The starting design was a 122-residue nanobody directed at the phosphocarrier protein HPr from an unclassified alphaproteobacterium.

Target sequence: MTDVYAHVEIKNIKGLHARAAAAFVKIADGFIGTDISVSKNGQEVSGKSILGLMTLAASKGTVITIKTEGAEAKKALDDLVGLVNEKFNED

Starting nanobody: QVQLQESGGGSVQPGGSLTLSCAASGYTESIPDMGWFRQAPGKENEGVAAINLKNGRITYADSVKGRFTISRDNAKDTVYLRMNSLKPEDTAIYYCASVAYDRRTRVNLLYWGQGTQVTVSS

Computed backbone of the complex, before any changes:
Amino acid sequence: MTDVYAHVEIKNIKGLHARAAAAFVKIADGFIGTDISVSKNGQEVSGKSILGLMTLAASKGTVITIKTEGAEAKKALDDLVGLVNEKFNED
Amino acid sequence: QVQLQESGGGSVQPGGSLTLSCAASGYTESIPDMGWFRQAPGKENEGVAAINLKNGRITYADSVKGRFTISRDNAKDTVYLRMNSLKPEDTAIYYCASVAYDRRTRVNLLYWGQGTQVTVSS
Repeated sequence: MTDVYAHVEIKNIKGLHARAAAAFVKIADGFIGTDISVSKNGQEVSGKSILGLMTLAASKGTVITIKTEGAEAKKALDDLVGLVNEKFNED
Repeated sequence: QVQLQESGGGSVQPGGSLTLSCAASGYTESIPDMGWFRQAPGKENEGVAAINLKNGRITYADSVKGRFTISRDNAKDTVYLRMNSLKPEDTAIYYCASVAYDRRTRVNLLYWGQGTQVTVSS
């Protein structure tokens, strides 16, 4: 079982808005055999769904949980945590 | 060309109900991810509900959970938003949204409808 997770704080000003969600999904879609989910306060969405991620309404300062499972689960997690920590490459 | 058309908006008193519908057309290759967003006067656009049409996974914003229900008609490319126990705070323009893979450009594209007004006032 390769179920791993991390807690990560949203640091970009706009949070998980459309462009940030699209950037997240772009990385997540590259991990075909990996199930990816994102949760906030018990609400869980697919990490491969742009509309789902936007609906979380995760603003700057919010801690989200990224969970990955399956093939390349650890690499997927590391890449996604990195994206969040780099503020989705936004100022 | 993907097109989204909303209907079902209107004015209701607090505690009332409305059902919005969104008919989608023009998809060629991909199964759309569809949802509802809203924009109240002076506020940013916010997600209300989303459904992944491939696997059926549904997401709701915390502010509408338990009051709103998103659903789909499997025989049509149509999604619905049943809104119960409406509050003045639900007053907004409601937009249907879809994400569909565009095989030609090899990217997921985000499409928006024109919006339908929902007004909740006494």

All structures and outcomes here are a model's predictions, with no experimental confirmation. Residues are numbered sequentially along each chain, not by an antibody scheme.

The nanobody sat over a target helix, surrounding its L51 with D33 from CDR1, F37 from the framework, A50 from CDR2, and A97 and V99 from CDR3. F37 also met target M54, V99 met target I50, and D33 hydrogen-bonded to target S49. Further along, binder T59 lay against target V45 and T55, and binder Y60 made a backbone hydrogen bond with target Q43.

## Trial 1: Positions 34 and 50

With M34->W/A50->F, predicted affinity fell. Binder M34 had only grazed target L51, while A50 sat directly against it. Once both were large aromatics, the model could not place the nanobody reliably. Crowding around L51 is a plausible cause, though either mutation could have been responsible.

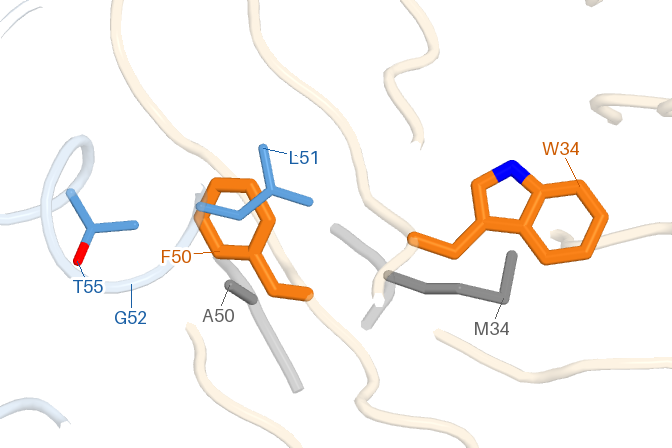
A50->F and M34->W, with old side chains in gray, new ones in orange, and target L51, G52 and T55 in blue. Each close-up shows one of several predicted models, with close polar atoms joined by dashes; the text follows the consensus of the predictions, so the two can differ.

## Trial 2: Positions 33 and 59

D33->L/T59->I gave a predicted loss against the starting design. Leucine cannot make the side-chain hydrogen bond that D33 offered target S49, and isoleucine adds bulk where T59 met target V45 and T55. No dependable arrangement of the complex emerged to show which change mattered.

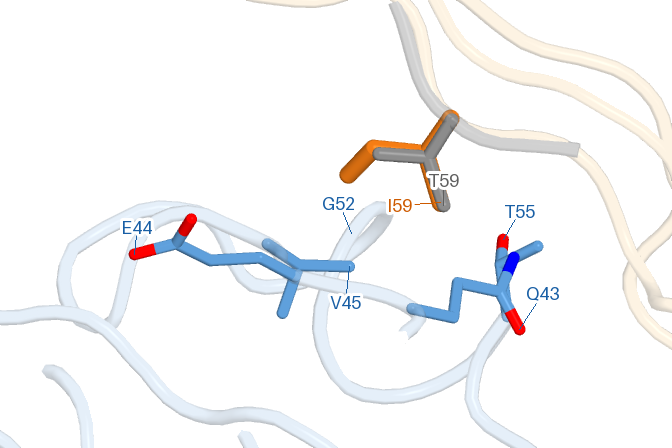
T59->I laid onto the earlier design's pose, near target Q43, V45, G52 and T55.

## Trial 3: Position 99

V99->L made the nanobody less likely to bind, by the model. The valine had rested against target I50 and L51, whereas the leucine variant's placement was uncertain. Both side chains are hydrophobic, so leucine's extra length and different branching may have been a poor fit.

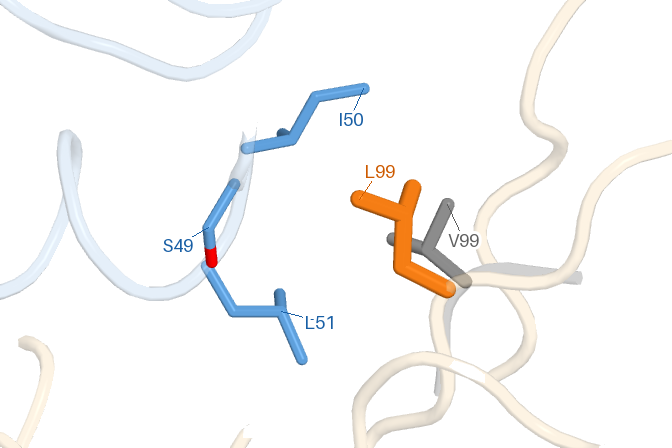
V99->L laid onto the earlier design's pose, beside target S49, I50 and L51.

## Trial 4: Position 34

M34->L left predicted affinity about the same. Like the methionine before it, this CDR1 leucine only brushed target L51, consistent with a mild swap at a marginal contact. The starting sequence remained the working design.

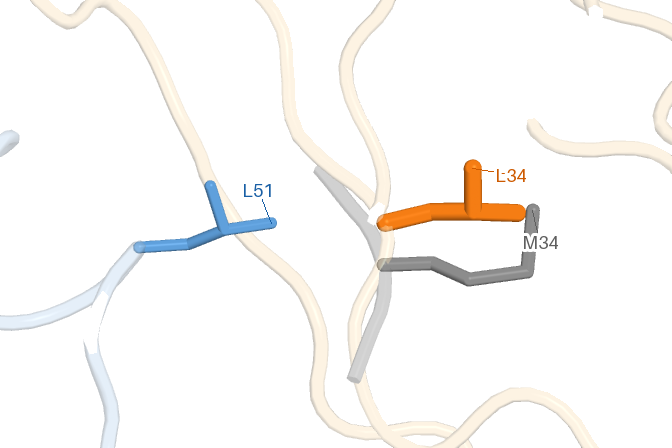
M34->L next to target L51.

## Trial 5: Positions 35 and 57

Predicted affinity was lower with G35->S/R57->K. Binder G35 had lightly touched target L51, and R57 in CDR2 had skimmed target V45 and S46. The variant had no convincing placement. Serine may need room that glycine left free, or lysine may substitute poorly for arginine, but such faint contacts do not settle it.

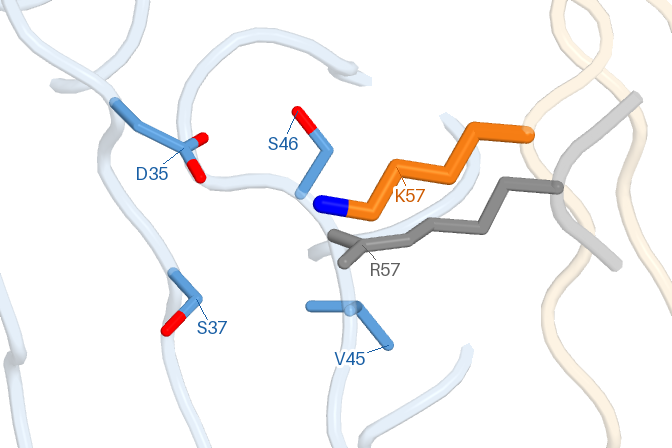
R57->K with target D35, S37, V45 and S46.

## Trial 6: Position 33

D33->F lowered predicted affinity. A bulky nonpolar ring replaced the carboxylate that had bonded to target S49 beside L51, and the model no longer settled on a binding arrangement. Despite the hydrophobic neighbors, this spot seemed to need a hydrogen-bond acceptor.

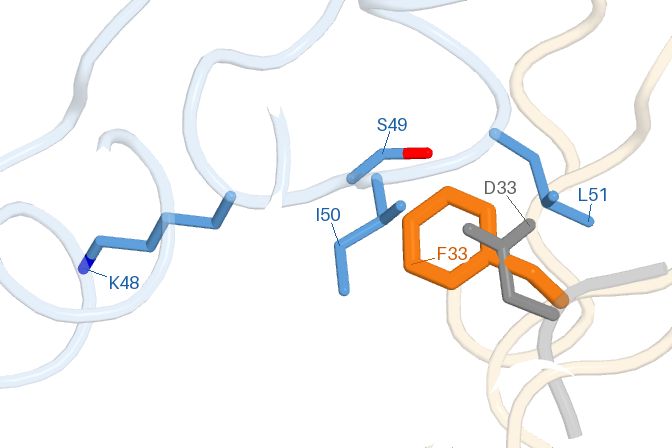
D33->F laid onto the earlier design's pose, with target K48, S49, I50 and L51.

## Trial 7: Positions 32 and 108

P32->S/N108->Y brought a predicted gain. In CDR3, N108 had scarcely reached target D29. The tyrosine hydrogen-bonded to that aspartate and laid its ring against target A22, V25 and I50, covering a hydrophobic patch that asparagine had not.

Binder position 32 had no lasting target contact before or after. The tyrosine is thus the likelier contributor, although removing a proline could also have altered CDR1. Both mutations entered the working design.

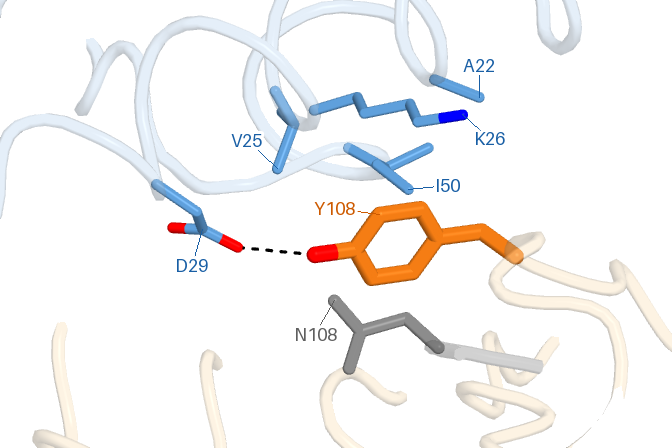
N108->Y among target A22, V25, K26, D29 and I50.

## Trial 8: Position 33

With D33->Y, predicted affinity fell sharply. In the new working design, D33 touched target L51 and hydrogen-bonded to both S49 and the backbone of I50. The tyrosine variant could not be placed with confidence. Tyrosine can hydrogen-bond too, but its hydroxyl lies beyond a rigid ring, probably too far out to serve the same partners.

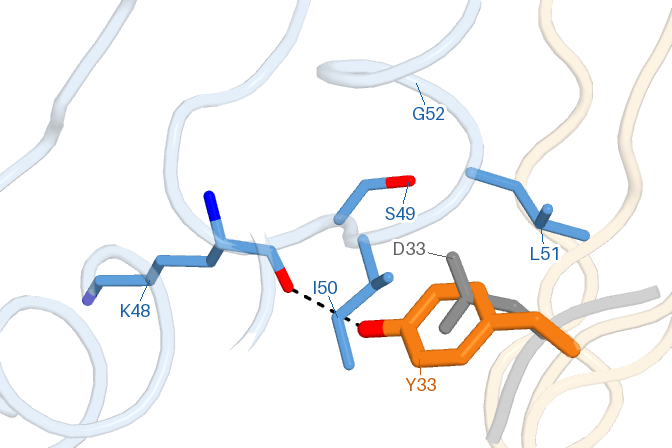
D33->Y beside the target stretch from K48 to G52.

## Trial 9: Position 52

N52->G made little difference to predicted affinity. This CDR2 asparagine had only glancing contact with target K48 and S49, and glycine had none that persisted. The side chain apparently contributed little, though it stayed in the working design.

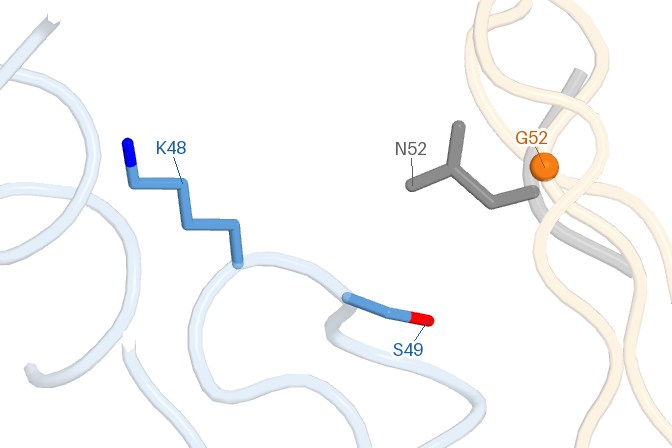
N52->G near target K48 and S49.

## Trial 10: Positions 54 and 108

K54->Q/Y108->H produced a predicted loss. Binder K54, in CDR2, had formed a salt bridge with target D29, while the neutral glutamine made no consistent contact. Histidine at 108 kept the hydrogen bond to D29 and still met target V25 and I50, but its smaller ring lost A22. Elsewhere, binder D33 lost its bond to the I50 backbone. Any of these losses could have contributed.

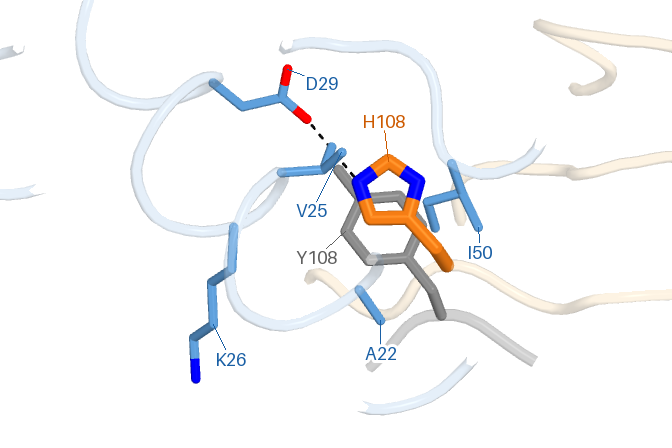
Y108->H with target A22, V25, K26, D29 and I50.

## Trial 11: Position 97

A97->E left the nanobody far less likely to bind, by the model. The alanine had been part of the lining around target L51, and with glutamate there the complex had no clear arrangement. A longer, charged side chain would probably crowd the leucine and give up contact with water without gaining a charged partner.

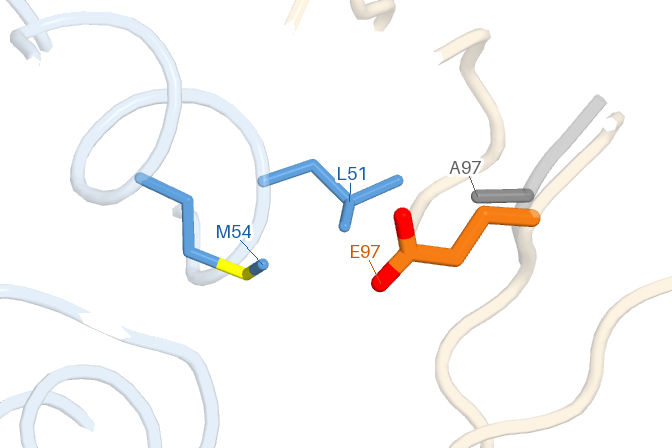
A97->E beside target L51 and M54.

## Trial 12: Position 108

Predicted affinity dropped with Y108->E. The tyrosine had covered target A22, V25 and I50 and bonded to D29; without it, the model was unsure how the nanobody sat. Glutamate offers little surface to a hydrophobic patch, and its negative charge may also have repelled D29.

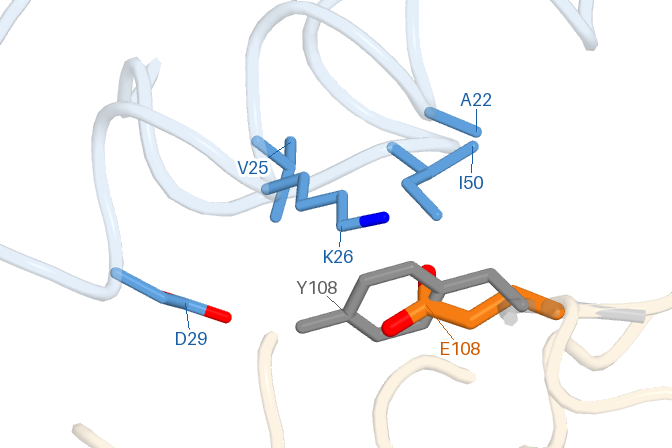
Y108->E near target A22, V25, K26, D29 and I50.

## Trial 13: Position 52

N52->M gave a large predicted gain. Where asparagine had hardly reached target K48 and S49, methionine settled against both. Its long, flexible, nonpolar side chain can follow a loop's surface, and even lysine offers a hydrocarbon stem to lean on. This reading also fits the glycine result: there was little contact to lose here, but useful contact to add. M52 joined the working design.

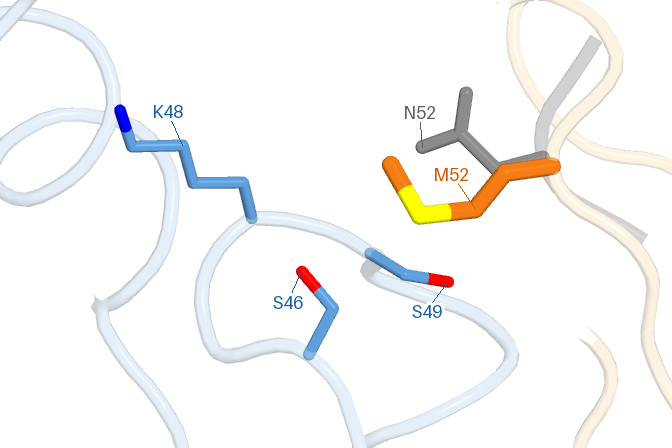
N52->M with target S46, K48 and S49.

## Trial 14: Position 33

With D33->E, predicted affinity rose. The aspartate had lain against target S49 and L51, hydrogen-bonding to S49 and the I50 backbone. Glutamate kept all of that, added a bond to the L51 backbone and fitted against I50. Binder D62, in the framework, also came into contact with target Q43.

Backbone NH groups at the start of a helix lack partners within it and make a natural site for a carboxylate. Glutamate's extra carbon probably let it reach them better. E33 was carried forward.

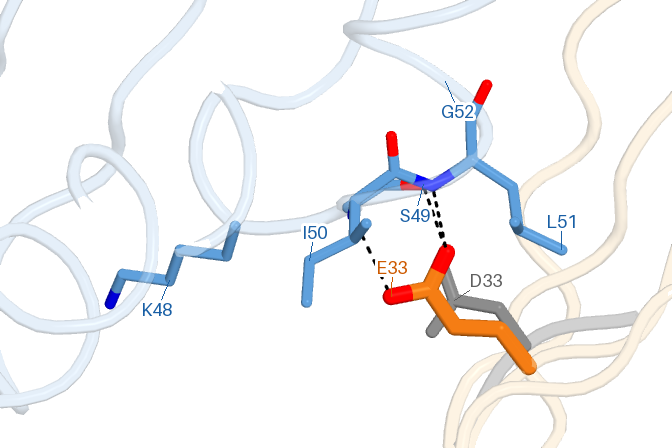
D33->E beside target K48, S49, I50, L51 and G52.

## Trial 15: Position 33

E33->Y caused a steep predicted loss. It removed the carboxylate bonded to target S49 and the backbone of I50 and L51, and no reliable placement remained. As when it replaced aspartate, tyrosine seemed unable to stand in for an acid at the helix tip.

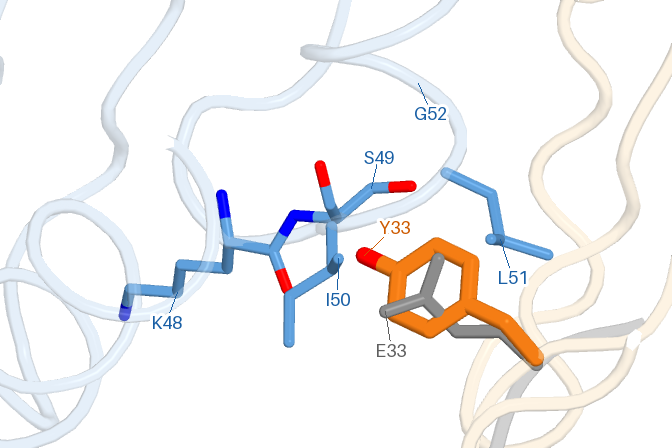
E33->Y laid onto the earlier design's pose, with target K48 through G52.

## Trial 16: Position 108

Predicted affinity held roughly steady with Y108->F. In this working design, the tyrosine lay against target V25, K26 and I50 and bonded to D29. Phenylalanine kept only V25 and I50, which suggests that the ring on the hydrophobic patch mattered more than the hydroxyl. The working design retained Y108.

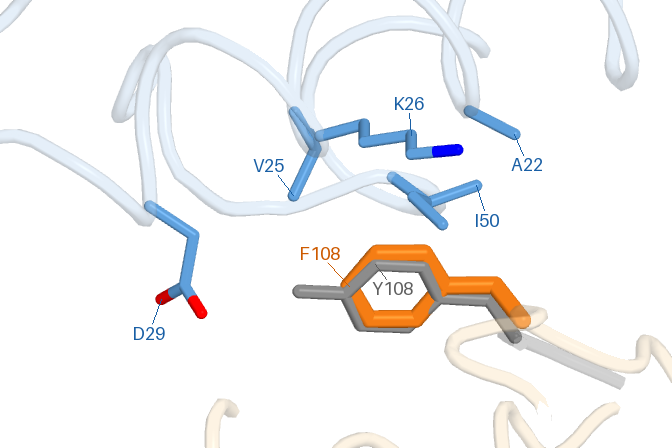
Y108->F among target A22, V25, K26, D29 and I50.

## Trial 17: Position 110

After L110->N, predicted affinity was much lower. This CDR3 leucine had nestled against target M54, whereas asparagine lost that contact and merely grazed target A18. The two side chains are broadly similar in shape, so the likely cost was trading a hydrophobic partner for a polar amide.

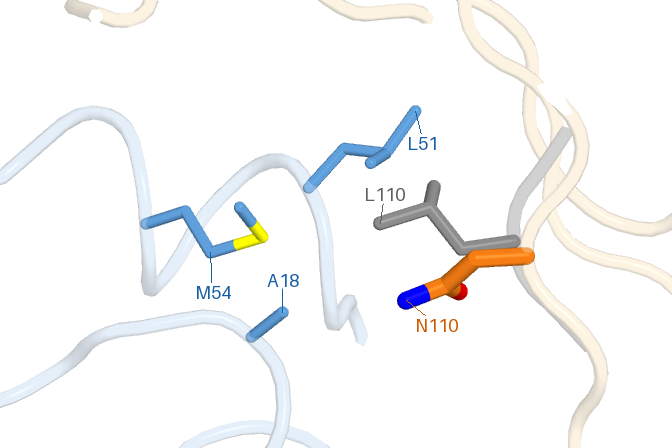
L110->N near target A18, L51 and M54.

## Trial 18: Position 105

T105->I left predicted affinity essentially unchanged. Although the position lies in CDR3, neither side chain stayed in contact with the target, so the added hydrophobic surface apparently had nothing to cover. The mutation was not kept.

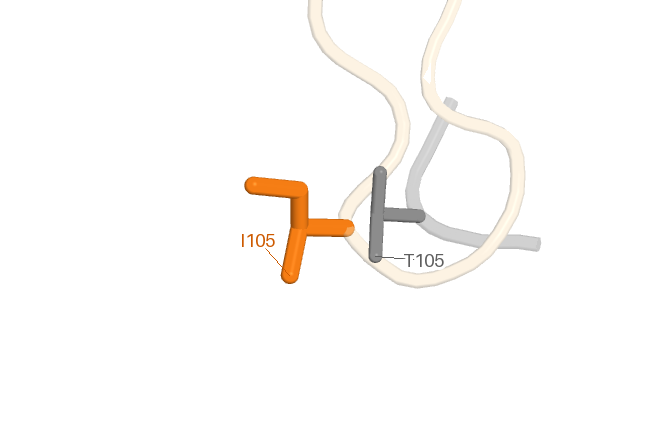
T105->I, with no target residue close enough to be drawn.

## Trial 19: Positions 33 and 108

E33->L/Y108->V made binding far less likely, by the model. Leucine could not reproduce the glutamate's hydrogen bonds to target S49, I50 and L51, and valine lacked the reach of the tyrosine that had met target V25, K26, D29 and I50. The variant's position on the target was unresolved, and the loss cannot be divided between the mutations.

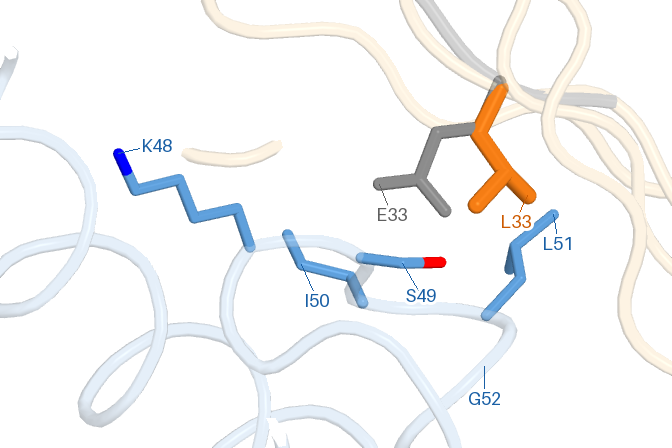
E33->L laid onto the earlier design's pose, beside target K48 through G52.

## The final design

The best design overall came from trial 14 and carried P32->S/D33->E/N52->M/N108->Y. Its predicted affinity was far higher than the starting design's, and its interface was modelled with confidence.

Final nanobody: QVQLQESGGGSVQPGGSLTLSCAASGYTESISEMGWFRQAPGKENEGVAAIMLKNGRITYADSVKGRFTISRDNAKDTVYLRMNSLKPEDTAIYYCASVAYDRRTRVYLLYWGQGTQVTVSS

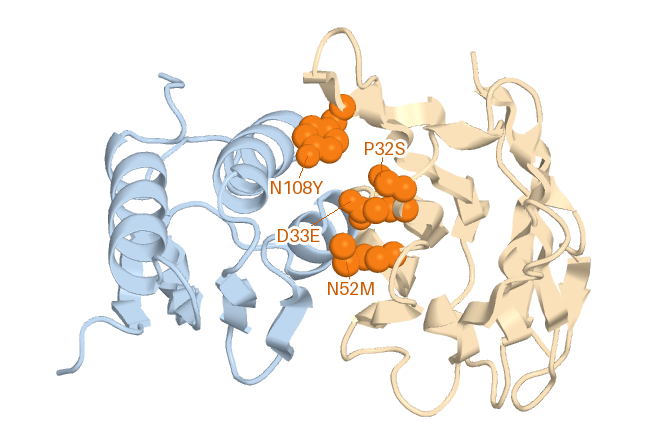
The whole final complex, with the target in pale blue, the binder in pale orange, and side chains that differ from the start as orange spheres.

## What this HPr wants from a binder

The predictions favor a close hydrophobic fit around target I50, L51 and M54, supplied by binder F37, A50, A97, V99 and L110. They argue against charge at 97, a polar amide at 110, and even the modest step from valine to leucine at 99. Keeping 35 and 50 small also looks prudent, though each was changed only alongside another mutation. Binder R57, T59, Y60 and D62 extend the interface along the target strand bearing Q43, V45 and S46.

At binder position 33, the model prefers an acid that can hydrogen-bond to target S49 and the neighboring helix backbone, with glutamate ahead of aspartate. Every variant with leucine or an aromatic residue there gave a predicted loss. At 52 it favors methionine, long enough to rest on target K48 and S49. At 108 it favors a tyrosine or phenylalanine ring over target V25 and I50, and disfavors glutamate near target D29. Added hydrophobicity accompanied predicted gains only where it reached target surface without displacing the acid at 33.